Nanobody substitutions against RelE

The target is the bacterial addiction module toxin RelE: MDEGRTRAVTPAWAVEFHEDSDADCPVRDFLDALDRRRAKIVAVIGLLAERGPTLPFPYSSHVRGKVRELRAHYGKERYRVLYFAAPDGVFVLLHALRKSSSEIPEGDVRIAEGRMKRYLEQREGG

The starting nanobody, numbered sequentially along its chain: QVQLQESGGGLVQPGGSLRLSCAASGLTRSIMSMGWFRQAPGKEREFVAMIFSYSDFTDYADSVKGRFTISRDNGKNTVYLQMDSLKPEDTAVYYCAAAKRFYANPDIEEYYSSWGQGTQVTVSS

Folding the sequences together gives this model.
Amino acid sequence: MDEGRTRAVTPAWAVEFHEDSDADCPVRDFLDALDRRRAKIVAVIGLLAERGPTLPFPYSSHVRGKVRELRAHYGKERYRVLYFAAPDGVFVLLHALRKSSSEIPEGDVRIAEGRMKRYLEQREGG
Amino acid sequence: QVQLQESGGGLVQPGGSLRLSCAASGLTRSIMSMGWFRQAPGKEREFVAMIFSYSDFTDYADSVKGRFTISRDNGKNTVYLQMDSLKPEDTAVYYCAAAKRFYANPDIEEYYSSWGQGTQVTVSS
Repeated sequence: MDEGRTRAVTPAWAVEFHEDSDADCPVRDFLDALDRRRAKIVAVIGLLAERGPTLPFPYSSHVRGKVRELRAHYGKERYRVLYFAAPDGVFVLLHALRKSSSEIPEGDVRIAEGRMKRYLEQREGG
Repeated sequence: QVQLQESGGGLVQPGGSLRLSCAASGLTRSIMSMGWFRQAPGKEREFVAMIFSYSDFTDYADSVKGRFTISRDNGKNTVYLQMDSLKPEDTAVYYCAAAKRFYANPDIEEYYSSWGQGTQVTVSS
């Protein structure tokens, strides 16, 4: 006789916003500022939660080290959300930008990398 | 921290309606989804409904589909559960819950980090 609900469910993929402090949530702030245009970004976030690491180009691509990008567009406007895969199937959204050139600016990548470091340090403390 | 406060429970006759509300306060900007669970006497707590904070994505337990509707206000801090065509089997304590992570399969109570105290719904003649 199985134990019913006491068996562990295989973890699904999860998506989380990085917070730099109690209420400081850069990706949320970016999304809130976009009004209706955020819908395409939100859809790709949903696909990430559903597909996890198998989410393919053009929705996701590698950037540098552990940092990847989610890719969305609204008309000619191109959006990127930089993220990384944390342990236990969690994808952490680090930084969002409207892309104006063929490559993500170095400064934006460095912001994402710094946030990733801080996220991992917060997890270590808790 | 996120604090959740339910309201709107009560006694209603079979076939009747109730609207539950859940107000979130505190560090609500971290909330990715909110939902409702319920626990009937002598039974395990079960998923009822969920709404994603950034879209009209919702999910429902099969037992309530077509009868219950989850919604949120424009500010994303208050979630509602409209319960129509109520049955005695819907009698339970209803709990509001919030998660800071979005999961595609939202019916696992361990995904929710904040919980309300619950509100009683009783459906009887």

All structures here are computed rather than measured, so read every effect on binding as a prediction.

1. S30N + F52V + R101S against the parent sequence: predicted binding strongly favors the parent. The variant has no reliable model, but we can see what it replaces. In CDR3, Arg101 lies across target Ala14 and Val90 and forms a salt bridge with Glu16, which serine is too short to reproduce. CDR2's Phe52 covers target Val42, while CDR1's Ser30 is marginal.

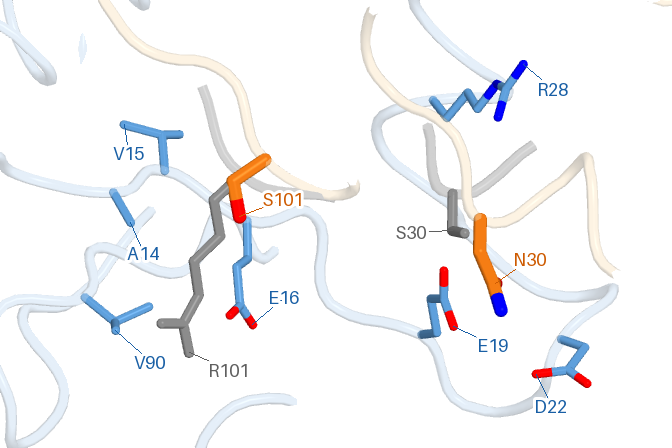
R101S and S30N near target Ala14, Glu16, Glu19 and Val90, with old side chains gray, new ones orange and target residues blue. Throughout, dashed lines are the polar contacts of just the one model drawn; the text goes by what most predictions agree on, which may be fewer bonds.

2. Variant Y54H + R101V has much lower predicted affinity, again without a dependable pose. Binder Tyr54 rests on target Phe17 and hydrogen-bonds to Arg28. Histidine offers a smaller, more polar ring, and valine cannot pair with target Glu16, so either could be responsible.

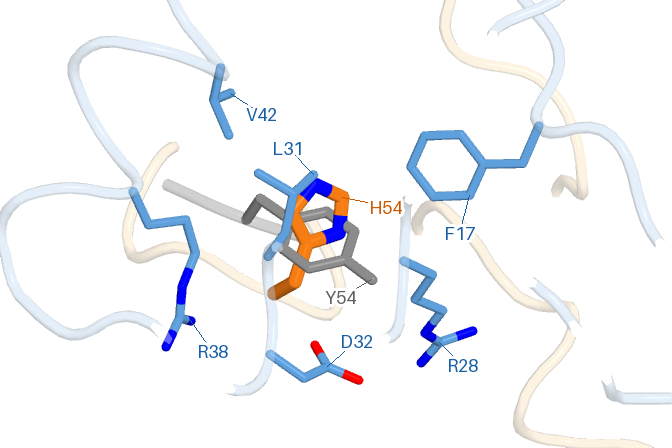
Y54H beside target Phe17, Arg28, Leu31 and Val42.

3. L27I + R29T + I31V + E109D compromises predicted affinity. Binder Thr29 gains a hydrogen bond to the backbone of target Asp22 but gives up arginine's salt bridge with Asp29. The conservative substitutions at 27, 31 and 109 change few contacts, although binder Thr28 loses its backbone bond to target Arg28.

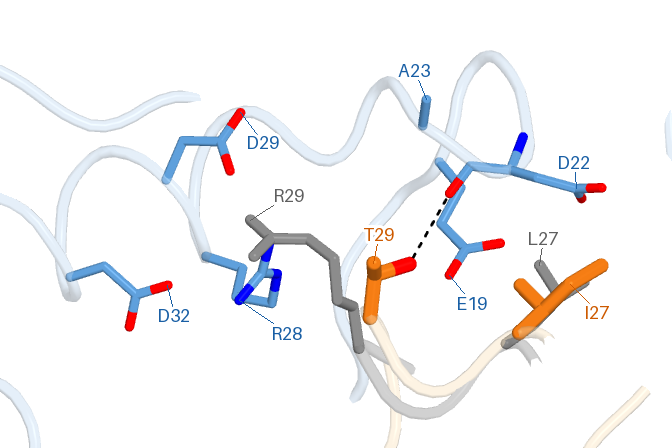
R29T and L27I near target Asp22, Arg28 and Asp29.

4. With R29S + R101N, predicted affinity weakens sharply. No convincing pose emerges. Both binder arginines give way to short neutral residues, presumably forfeiting the salt bridges to target Asp29 and Glu16 together.

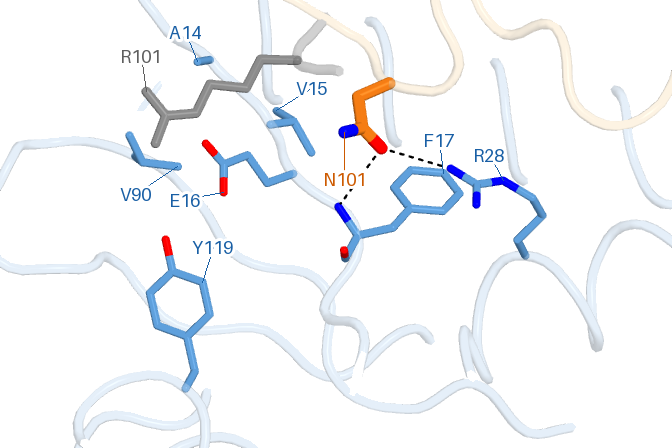
R101N beside target Ala14, Glu16 and Val90.

5. Y54F + Y103T + N105R against the parent: the predicted advantage goes to the variant, which becomes the parent sequence. Without its hydroxyl, binder Phe54 loses the side-chain bond to target Arg28 but settles among Phe17, Leu31 and Val42, its backbone bonding to Arg38. That hydrophobic fit is a plausible source of the gain, though it is not isolated. In CDR3, Thr103 still touches target Ala14, and Arg105 has no steady partner.

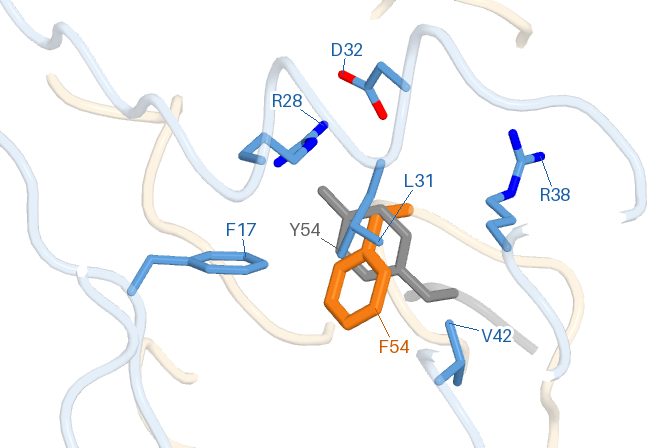
Y54F among target Phe17, Arg28, Leu31, Arg38 and Val42.

6. Variant T28V + S30Q + I31T + T103S has lower predicted affinity. Binder Gln30 and Thr31 preserve the hydrogen bonds to target Glu19 and Arg28, and Val28 makes no lasting contact. Binder Ser103 trades packing on target Ala14 for a bond to the Trp13 backbone. These modest changes do not clearly explain the decline.

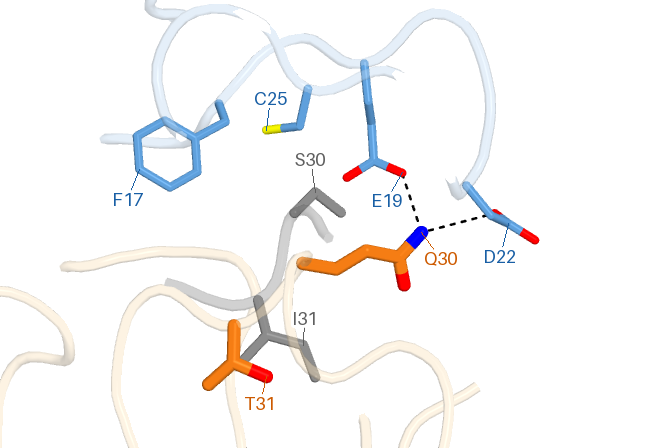
S30Q and I31T near target Phe17, Glu19 and Asp22.

7. R29M + T103E severely compromises predicted affinity and leaves no trustworthy pose. In the parent, binder Arg29 pairs with target Asp29 and Asp32, and methionine has similar reach but no charge. Binder Glu103 also brings a carboxylate to a position that packs against nonpolar target Ala14.

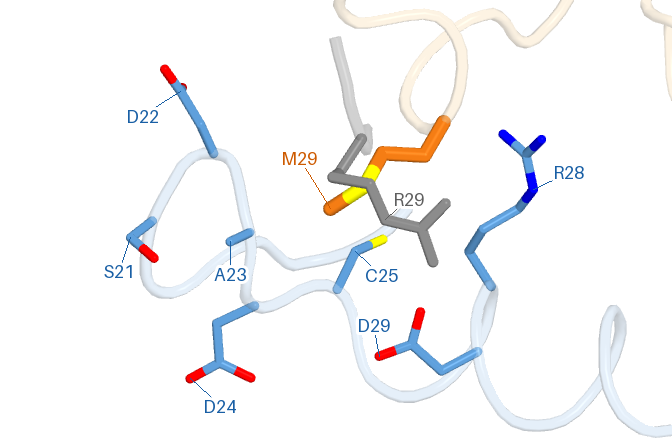
R29M near target Ala23, Arg28 and Asp29.

8. With L27K + R29E + M32L + T103F, predicted affinity falls steeply. Binder Glu29 keeps its backbone bond to target Arg28 but loses the salt bridges, and its reversed charge probably sits badly near the aspartates. Binder Leu32 retains only target Phe17, where methionine also covered Val15 and Glu16. Phe103 of the binder still meets target Ala14, while its Lys27 finds no partner.

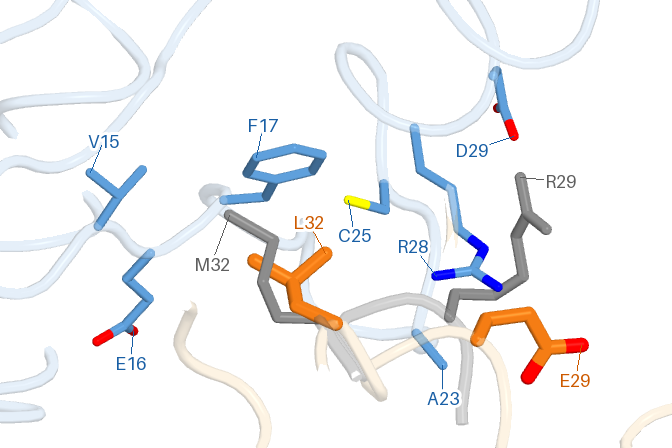
R29E and M32L near target Val15, Phe17, Arg28 and Asp29.

9. S53D + F54D + R101Y + Y111R against the parent: the parent is far ahead in predicted binding. Both new aspartates pair with target Arg38, Asp53 also with Arg28, and binder Arg111 bonds to the target's Ala12 backbone. But position 54 loses its hydrophobic packing, Asp53 approaches like-charged target Asp32, and binder Tyr101 packs without a salt bridge. The new ion pairs apparently cannot repay these costs.

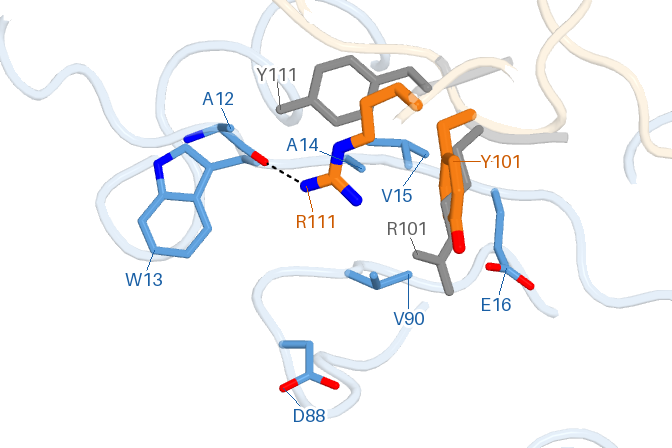
R101Y and Y111R near target Ala12, Ala14, Glu16 and Val90.

10. Variant F54Y + R101N has much lower predicted affinity. Binder Tyr54 hydrogen-bonds to target Arg28 and Asp32 but leaves Val42. Binder Asn101 touches only target Ala14, abandoning Glu16 and Val90. Since the starting design accommodates Tyr54, I suspect the lost arginine matters more.

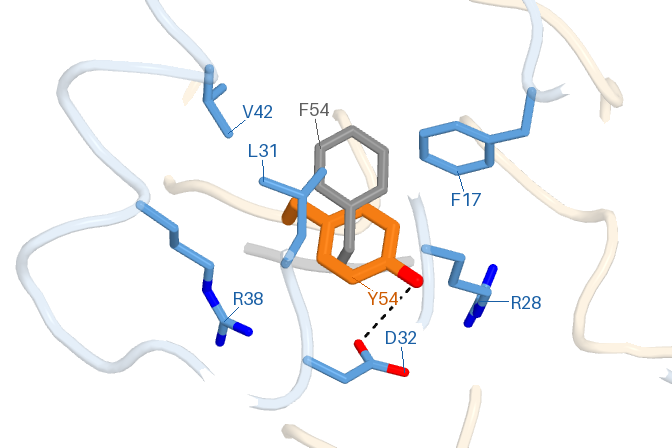
F54Y among target Phe17, Arg28, Leu31, Asp32 and Val42.

11. F52E + F54N + S55Y greatly compromises predicted affinity. Binder Glu52 lets go of target Val42, and Asn54 only grazes the site that phenylalanine filled, although Tyr55 maintains contact with Val42. With binder Arg101 still present, this suggests that CDR2's hydrophobic contacts matter in their own right.

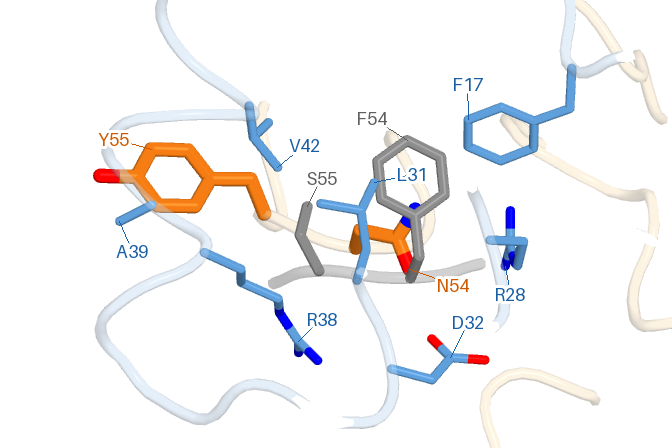
F54N and S55Y near target Phe17, Leu31, Arg38 and Val42.

12. With R29K + S55T + K100L + R101Q, predicted affinity weakens greatly. Binder Lys29 pairs with target Asp29 but not Asp32, and Gln101 reduces the Glu16 salt bridge to a neutral hydrogen bond while losing Val90. Binder Thr55 adds packing on target Arg38, and Leu100 is as peripheral as the lysine was. Polar stand-ins seem to do only part of each arginine's job.

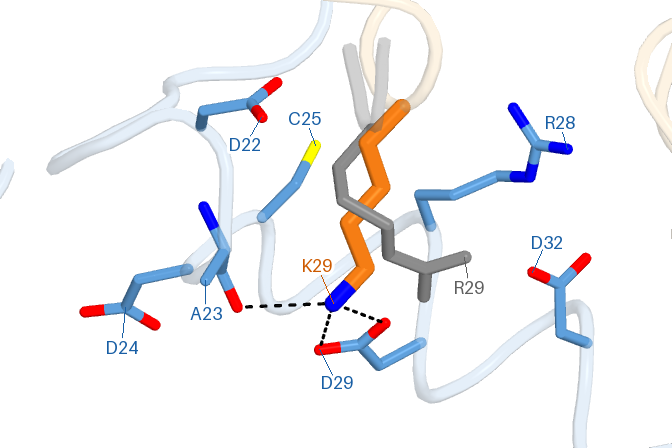
R29K near target Arg28, Asp29 and Asp32.

13. F54W + R101Y against the parent: predicted binding favors the parent. Binder Trp54 keeps target Phe17 and Leu31 and bonds to Asp32, but loses Val42. Binder Tyr101 covers target Ala14, Glu16 and Val90 without the charge pairing. The decline is smaller than in variant 9, which also has Tyr101, perhaps because position 54 remains hydrophobic here.

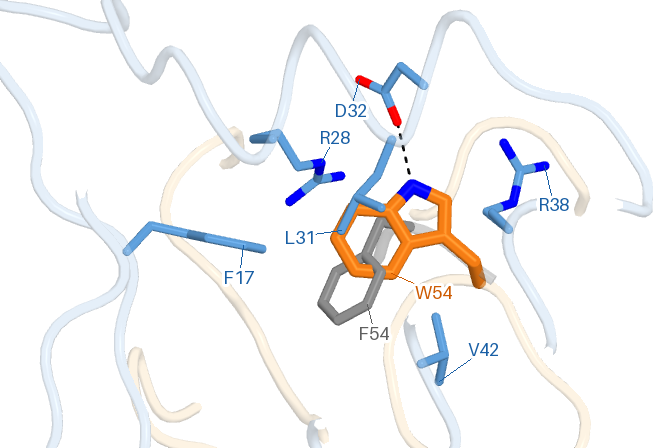
F54W among target Phe17, Leu31, Asp32, Arg38 and Val42.

14. Variant M32L + Y111N has about the same predicted affinity, and the parent sequence stays. Binder Leu32 holds target Glu16 and Phe17 while releasing Val15, and position 111 has no steady contact either way. Leucine thus seems acceptable at 32, making it an unlikely sole cause of the drop in variant 8.

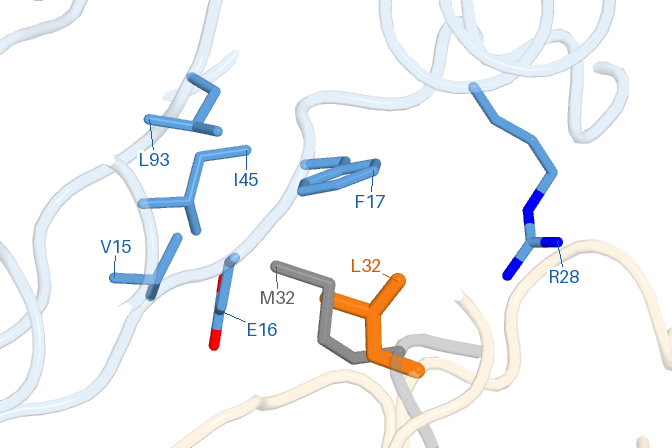
M32L beside target Val15, Glu16 and Phe17.

15. R29S + S53A + A104K leaves predicted affinity roughly unchanged, so it is not carried forward. Binder Ser29 exchanges the salt bridges for a bond to the target's Asp22 backbone, and Ala53 loses a backbone bond to Arg28. Binder Lys104 extends beyond target Glu50 to Gly46 and Ala49, possibly compensating. Arg29 is evidently dispensable in some settings.

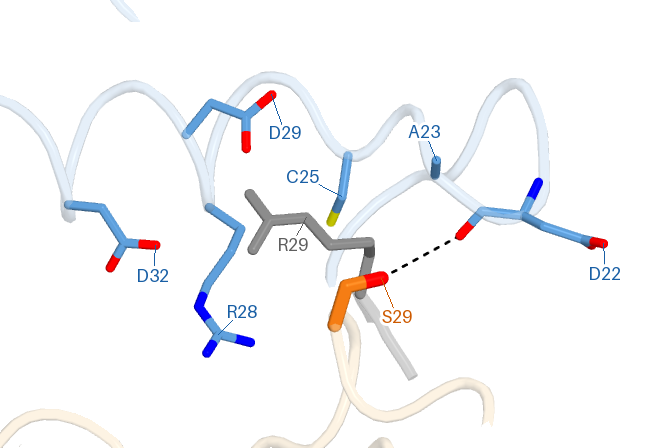
R29S near target Asp22, Arg28, Asp29 and Asp32.

16. With F54I + F102T, predicted affinity improves, giving a new parent sequence. Binder Ile54 keeps target Phe17, Val42 and the backbone bond to Arg38, exchanging Leu31 for Arg28. Binder Thr102 retains the main-chain hydrogen bond with target Val15 and now packs on that valine instead of Gly46 and Ala49. Threonine favors extended backbones and may steady this pairing, but the two effects cannot be separated.

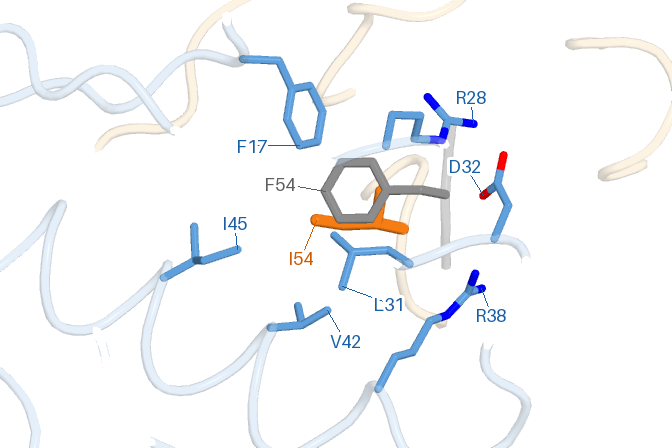
F54I among target Phe17, Arg28, Leu31 and Val42.

17. L27G + S30G + I54F + Y111L against the parent: the variant leads in predicted binding and becomes the parent sequence. Binder Phe54 recovers target Leu31, and Ser53 regains its backbone bond to Arg28. Both glycines shed side-chain packing, yet Gly30 bonds to target Glu19 through its backbone, so added flexibility may help CDR1 settle. Binder Leu111 makes no persistent contact. The gain cannot be assigned to any one substitution.

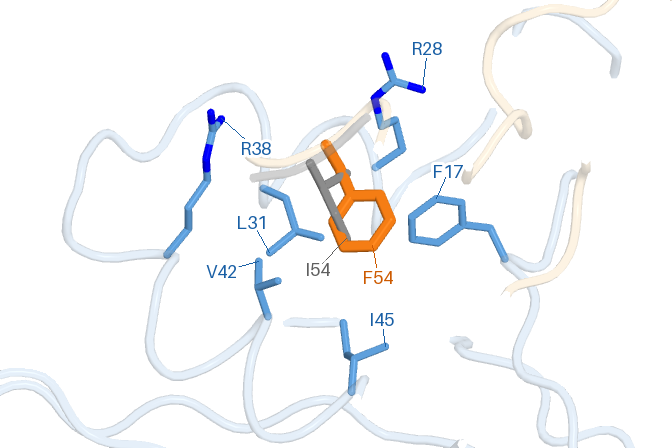
I54F among target Phe17, Leu31, Arg38 and Val42.

18. Variant I31Y + M32V + S55D + I108W has much lower predicted affinity. Binder Tyr31 keeps the backbone bond to target Arg28, but the short Val32 reaches only Phe17, losing Val15 and Glu16. Binder Asp55 places a charge against hydrophobic target Val42. In CDR3, Trp108 loses isoleucine's contact with target Pro11, and Arg105 leaves it too. Several of these changes could contribute.

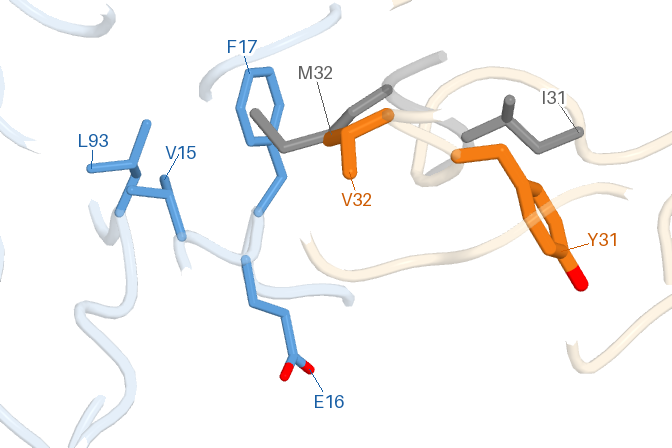
M32V and I31Y near target Val15, Glu16 and Phe17.

The best design is variant 17, which carries L27G + S30G + Y54F + F102T + Y103T + N105R + Y111L relative to the start. Its predicted binding is far better than the starting nanobody's, and its interface is modeled with confidence.

Its sequence: QVQLQESGGGLVQPGGSLRLSCAASGGTRGIMSMGWFRQAPGKEREFVAMIFSFSDFTDYADSVKGRFTISRDNGKNTVYLQMDSLKPEDTAVYYCAAAKRTTARPDIEELYSSWGQGTQVTVSS

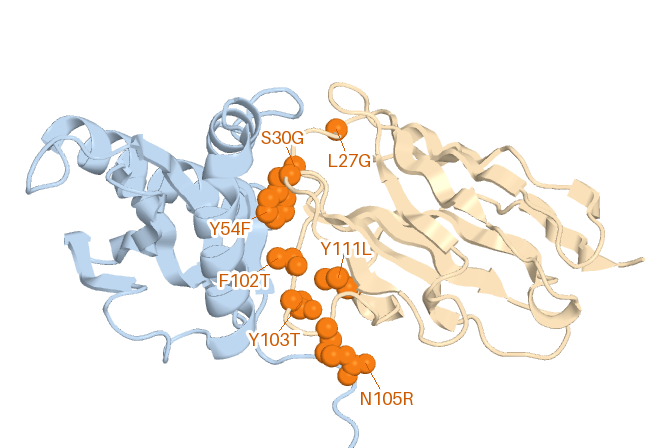
The final complex, with the target pale blue, the binder pale orange and side chains that differ from the start as orange spheres.

The predictions favor a binder that covers RelE's hydrophobic patch at Phe17, Leu31 and Val42. Phenylalanine or isoleucine suits binder position 54, supported by Phe52 and by methionine or leucine at 32. Along the target's neighboring strand, they favor Arg101, which combines packing on Ala14 and Val90 with a salt bridge to Glu16. Every variant replacing it is predicted to bind more weakly, although none replaces it alone.

Next to it, the best model uses binder Thr102 for backbone pairing with target Val15, and Thr103, Arg105 and Ile108 to cover Pro11. In CDR1, Arg29 complements target Asp29 and Asp32, though it is less strictly required, and glycines are accommodated at 27 and 30. The predictions argue against small polar or acidic residues at binder positions 52 and 54, an acid at 29, and giving up hydrophobic packing to gain extra hydrogen bonds or ion pairs.